# Nanobody mutations against a Bacteroidota histidine kinase

The target is a histidine kinase from a Bacteroidota bacterium, possibly a single domain of it.

Target sequence: MNPFYSFVNIYTVVGFFASIKLLKYWYHNQQLKSELENKNKTSELALLKSQVNPHFLFNTLNNIDSLVAIDQEKASDAIIKLSDIMRYMLYDTATDKVFLEKEINYLQSYIALQGLRFQNPEVVQFNISGSCSNFHIAPMLLIPFVENAFKHGKKTMNGAIIISLVCVPEKLVFTVSNKYDVPMLQQKDKTKGIGLSNVKRRLDLLYPDKYVLDINGDDGKYEVKLQIRMV

Starting nanobody sequence: QVQLQESGGGLVQAGGSLRLSCAASGRTSGINVMAWFRQTPGKEREFVAAIILFNDVTLYADSVKGRLTISRGNAKNTVSLQMNVLKPDDTAVYYCAASEGSSGPNDYYWGQGTQVTVSS

In silico complex, binder last:
Amino acid sequence: MNPFYSFVNIYTVVGFFASIKLLKYWYHNQQLKSELENKNKTSELALLKSQVNPHFLFNTLNNIDSLVAIDQEKASDAIIKLSDIMRYMLYDTATDKVFLEKEINYLQSYIALQGLRFQNPEVVQFNISGSCSNFHIAPMLLIPFVENAFKHGKKTMNGAIIISLVCVPEKLVFTVSNKYDVPMLQQKDKTKGIGLSNVKRRLDLLYPDKYVLDINGDDGKYEVKLQIRMV
Amino acid sequence: QVQLQESGGGLVQAGGSLRLSCAASGRTSGINVMAWFRQTPGKEREFVAAIILFNDVTLYADSVKGRLTISRGNAKNTVSLQMNVLKPDDTAVYYCAASEGSSGPNDYYWGQGTQVTVSS
């Protein structure tokens, strides 16, 4: 039979299978793109959920509600501080670095709101020294150390929680110290800093070879010293 | 107000040593950090060393680590800078600085400066 028709049939079959392969390749790539986009969205949602601490939020709102009848000025101030915390968590953490002043303001607001739970305002001491105005830091890097101190610390005496931030050119030192009641058998509790292990992993990623983290837990006192070189 | 007075500067040969001292006077009860900076003509003031007074943590610039040591002096509100193995590059005016502990960011108080000259 005519060899021209045989060649046309072969090219038609090859073209058809080539088209199927290209469509299959395109579909596979679209599926991979969709999966990557879903993982990215899921990661963003998980990050947002981890930034919002519902236990802290509900406790703060309950404390504010209790204050409304007792001291309206304190209740109003607490609402403003909570608003500042929420703004920082939702908007300022979208960048890799923020001005250290924003992190400081966040810490101050958090400490003030936690302080509503104490009869003695001297339980927590926070001191800032040096010139911190031109520093940039990864957002929410310092807060886990403070949260840990409030979670595990004794809250009934003056200076039970001491927080210090010192800025010198190109370096900062952040210290959090808390007192706690500890049974004498403590050989297994050294690894209870799971939240601090996550912070250490972030430090390794964001400040490789630019930080020193020293954690010391003697009887009755737990102390974290973080040095960061900003250059 | 806080006033800072440096002393101990002078001329020294390369490889030699000097000890600088800084005394704080006036309203000193709130001082939490004392530090040394230096400045060569035509350049910006450079951080050298600092000591945090409440826990004695020391901080050093990378260029001076291992050669210079900041410590408290014997007198109240006094710090010293021990300078060893001095190089001509260490020639500068050395300024003492102090910062108060506060609930917010604050500024340094500055001394008048003392000249250190290292001859080759």

All structures and binding outcomes described here are computed predictions, not measurements.

## Step 1: V57I

Binder V57, in CDR2, only grazes target K225 and Q227. With V57I, predicted affinity improves, and the mutation enters the working design. I57 rests against target V173 and K225, so its extra carbon probably fills a small gap at the interface.

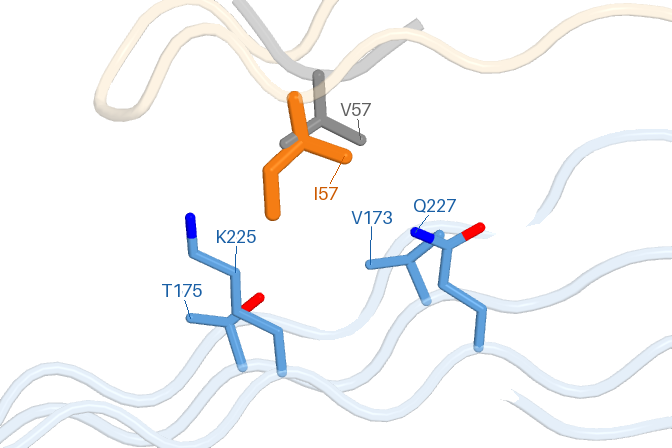
V57I beside target V173, T175, K225 and Q227, with the old side chain gray, the new one orange and target residues blue. The close-ups each come from a single predicted structure, whose polar contacts are dashed; a bond that most other predictions lack is treated as absent in the text.

## Step 2: S102T

Binder S102, in CDR3, forms a backbone-to-backbone hydrogen bond with target I128. The S102T variant is predicted to bind more strongly than the working design and replaces it. T102 makes the same bond, so the contacts do not explain the gain. Threonine's branched side chain may favor the extended backbone that pairs with this target strand.

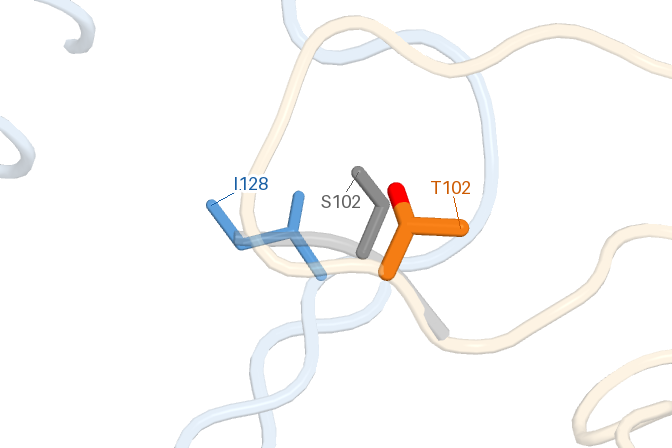
S102T beside target I128.

## Step 3: T102H

Binder T102, paired with the backbone of target I128, becomes histidine. With T102H, the binder is expected to bind far less tightly, so T102 stays. The variant cannot be placed reliably on the target. The bulkier ring may disturb the loop shape needed for pairing.

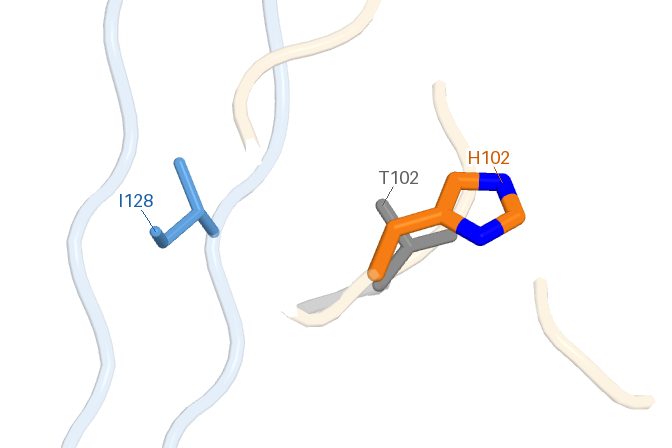
T102H beside target I128.

## Step 4: Y108F

Binder Y108, in CDR3, lies against target G130 and hydrogen-bonds to the backbone of C167. Predicted affinity improves with Y108F, which is carried forward.

F108 loses that bond but covers target G130 and S131. Elsewhere, binder D107 gains a backbone hydrogen bond with target G130, and binder D62 recovers a salt bridge to target K171 seen in the starting design. The ring may settle better without a hydroxyl to accommodate.

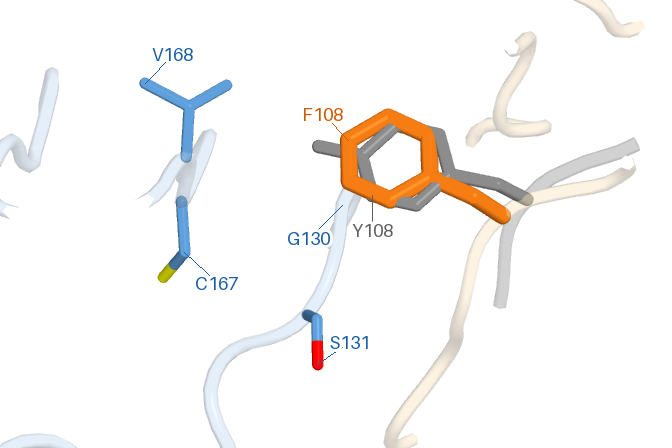
Y108F beside target G130, S131, C167 and V168.

## Step 5: E100N

Binder E100, in CDR3, hydrogen-bonds through its backbone to target S129. The E100N variant is modelled as binding far more weakly than the working design, which keeps E100. No dependable complex emerges. A backbone contact does not explain this sensitivity, though glutamate's charge or length might support the loop's conformation.

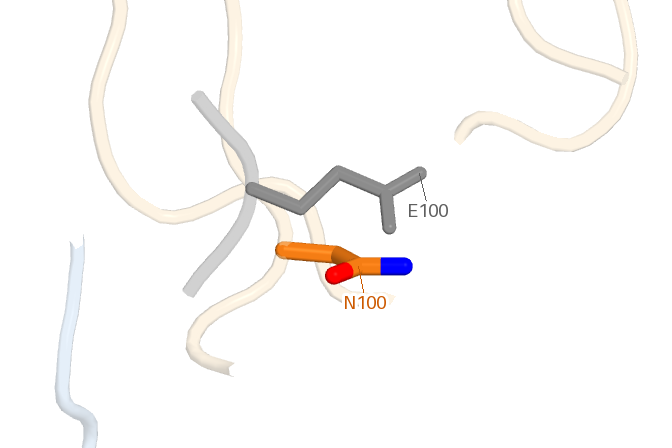
E100N, with no target residue near enough to draw.

## Step 6: S99Q

Binder S99, in CDR3, sits against target S129 and hydrogen-bonds to the backbone of G130. With S99Q, predicted binding is much looser, and S99 stays. The variant's position on the target is uncertain. Glutamine is probably too long for a site where serine bonds at close range.

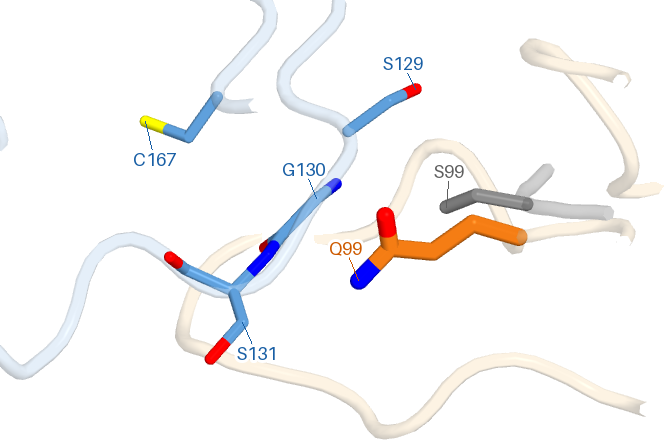
S99Q beside target S129, G130, S131 and C167.

## Step 7: I52W

Binder I52, in CDR2, makes hydrophobic contact with target V166 and V173. Computed affinity falls sharply with I52W, and the mutation is dropped. No binding arrangement is predicted with confidence. These two strand valines likely leave too little room for tryptophan's broad ring system.

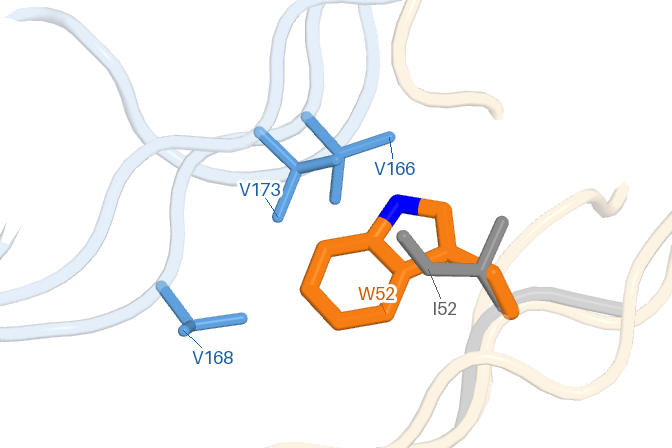
I52W laid onto the earlier design's pose, beside target V166, V168 and V173.

## Step 8: G104I

Binder G104, in CDR3, makes only slight contact with target Q108 and I128. The G104I variant is predicted to bind more strongly and becomes the working design.

The new isoleucine still only brushes those residues. However, binder P105 now presses against target I128, while binder D107 loses its backbone bond with target G130. The benefit may be indirect: replacing a flexible glycine could restrict the loop and seat the neighboring proline.

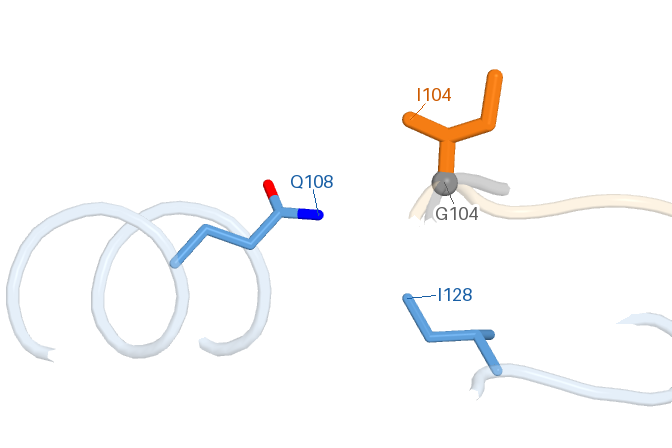
G104I beside target Q108 and I128.

## Step 9: N106R

Binder N106, in CDR3, skims target I128, S129, G130 and S131. With N106R, the binder is expected to bind less tightly, so N106 remains. R106 keeps only a faint contact with target G130, and binder F108 no longer rests on target S131. The long, charged side chain may shift the loop without finding a partner.

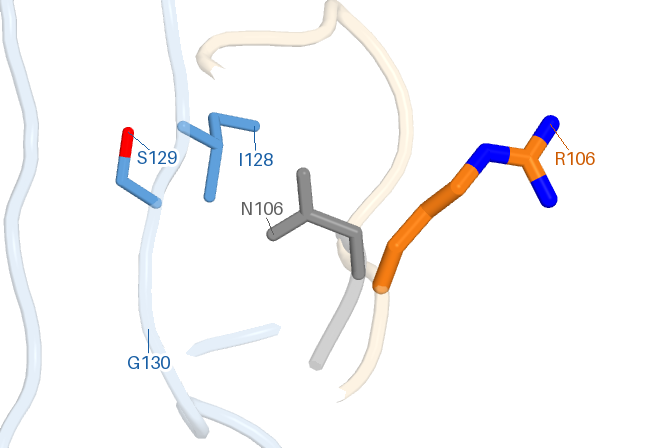
N106R beside target I128, S129 and G130.

## Step 10: P105L

Binder P105, in CDR3, rests on target I128. Predicted affinity worsens greatly with P105L, and proline is retained. The variant has no trustworthy placement. Since leucine is also hydrophobic, the loss suggests that proline's compact shape or backbone constraint is what matters.

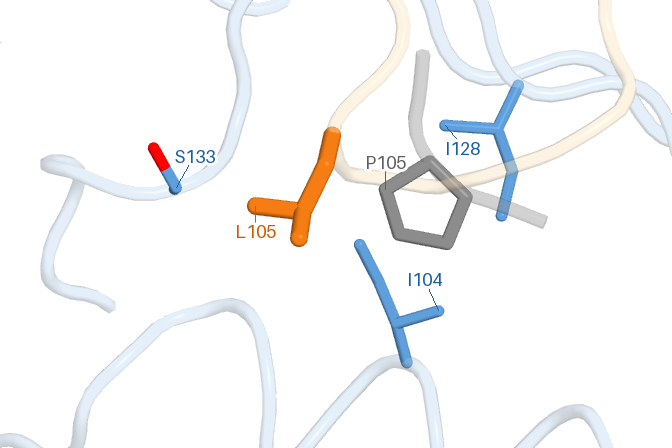
P105L beside target I104, I128 and S133.

## Step 11: S103K

Binder S103, in CDR3, hydrogen-bonds through its backbone to target Q108. The S103K variant is computed to bind less strongly than the working design and is set aside. K103 preserves the bond, and binder D107 gains one to target S131, but binder F108 loses contact with that serine. As with N106R, a loop shift that unseats F108 may contribute.

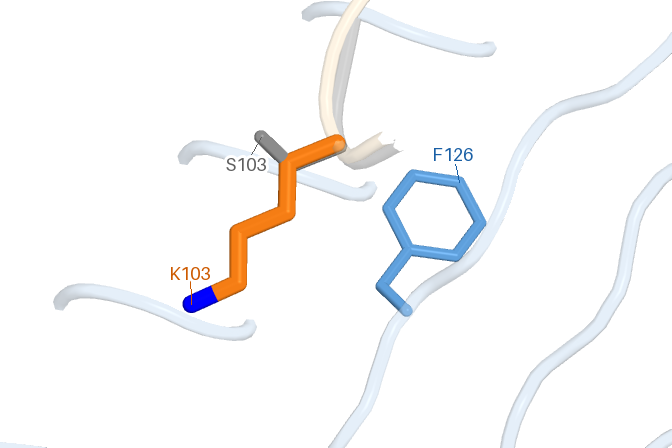
S103K beside target F126.

## Step 12: N106V

Binder N106, lightly touching the target from I128 to S131, now becomes valine. With N106V, modelled binding is far weaker, and N106 again stays. The complex is too uncertain to show why. As both arginine and valine fare worse, asparagine may help shape the turn through its small polar group or its tolerance of unusual backbone angles.

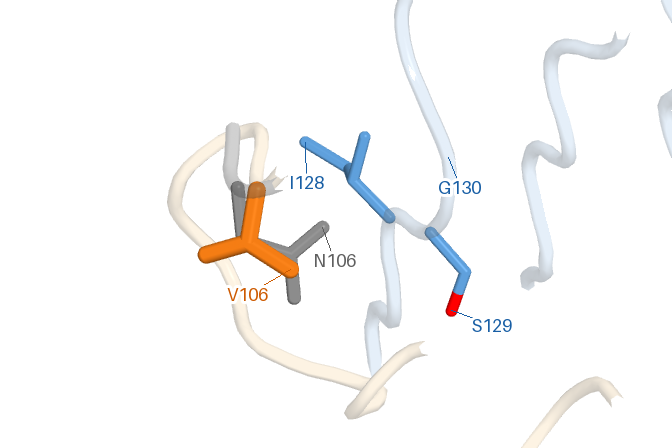
N106V beside target I128, S129 and G130.

## Step 13: I57V

Binder I57, lying against target V173 and K225, reverts to valine. Predicted affinity is roughly maintained with I57V, and the working design keeps I57. V57 only grazes target K225. The contacts do not explain why this reversal is neutral when step 1 gives a gain; the extra packing may matter less after the CDR3 mutations.

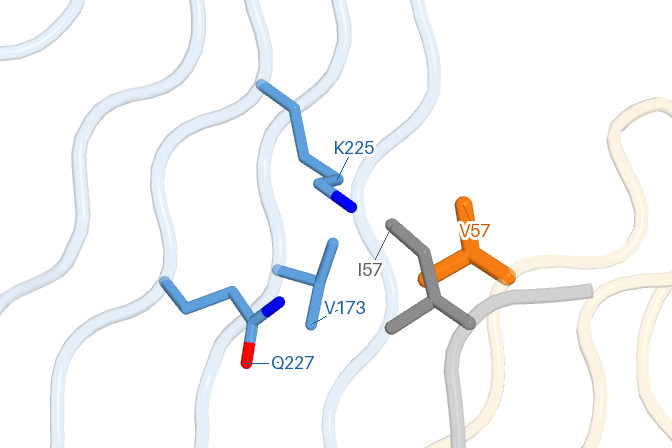
I57V beside target V173, K225 and Q227.

## Step 14: V33Y

Binder V33, in CDR1, sits against target V166. The V33Y variant is predicted to bind far less strongly than the working design, so V33 stays. No convincing complex is found. Tyrosine probably crowds a space suited to a small hydrophobic side chain.

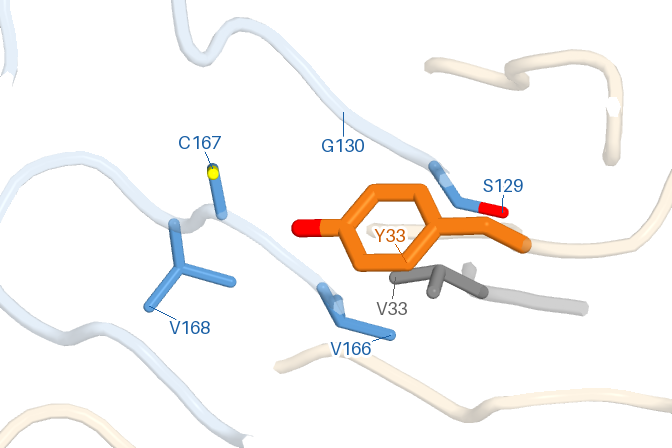
V33Y beside target S129, G130, V166, C167 and V168.

## Step 15: I52A

Binder I52, in contact with target V166 and V173, is shortened to alanine. With I52A, the binder is expected to bind much less tightly, and I52 is kept. The variant's placement is unresolved. Alanine likely leaves a cavity, and together with I52W this suggests a narrow range of acceptable sizes.

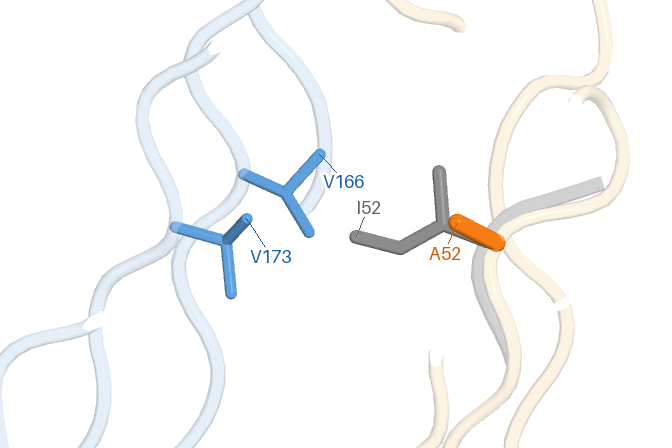
I52A laid onto the earlier design's pose, beside target V166 and V173.

## V57I/S102T/G104I/Y108F

The best design overall carries V57I/S102T/G104I/Y108F. It is predicted to bind far better than the starting nanobody, and its interface is modelled with confidence.

Final sequence: QVQLQESGGGLVQAGGSLRLSCAASGRTSGINVMAWFRQTPGKEREFVAAIILFNDITLYADSVKGRLTISRGNAKNTVSLQMNVLKPDDTAVYYCAASEGTSIPNDFYWGQGTQVTVSS

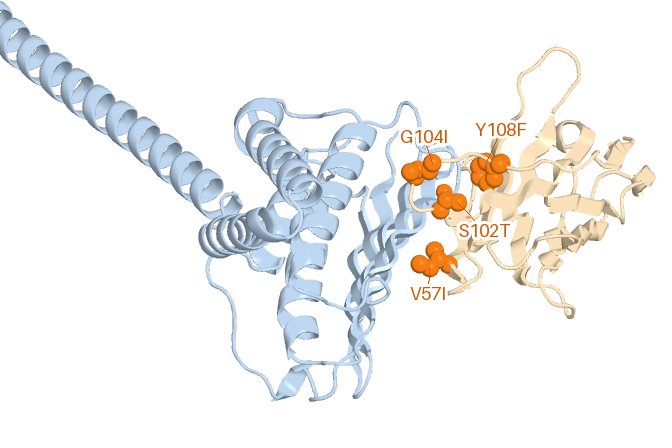
The whole final complex, with the target pale blue, the binder pale orange and the V57I/S102T/G104I/Y108F side chains as orange spheres.

## What the predictions favor

Against target V166, V168 and V173, the predictions favor moderately sized aliphatic side chains: binder V33, I52 and L59, with isoleucine or valine at 57. Around them, binder F37 and F47 meet target P169, binder F54 meets target S164, and binder D62 forms salt bridges with target K171 and R229, despite the nearby negative charge of target E170. Binder N32 hydrogen-bonds to target S129. These surrounding positions and L59 are untested by mutation.

Along the target from I128 to S131, the predictions favor a CDR3 that hydrogen-bonds mainly through its backbone and appears to depend on its shape. That means a small polar S99, threonine at 102, isoleucine rather than glycine at 104, proline at 105 against target I128, and phenylalanine at 108 over target G130 and S131. Binder E100, S103 and N106 are preferred to the replacements tried, although their side chains make little direct contact.

The predictions argue against large side chains at binder positions 33, 52, 99 and 102, shrinking I52, replacing P105, and long, positively charged residues at 103 or 106.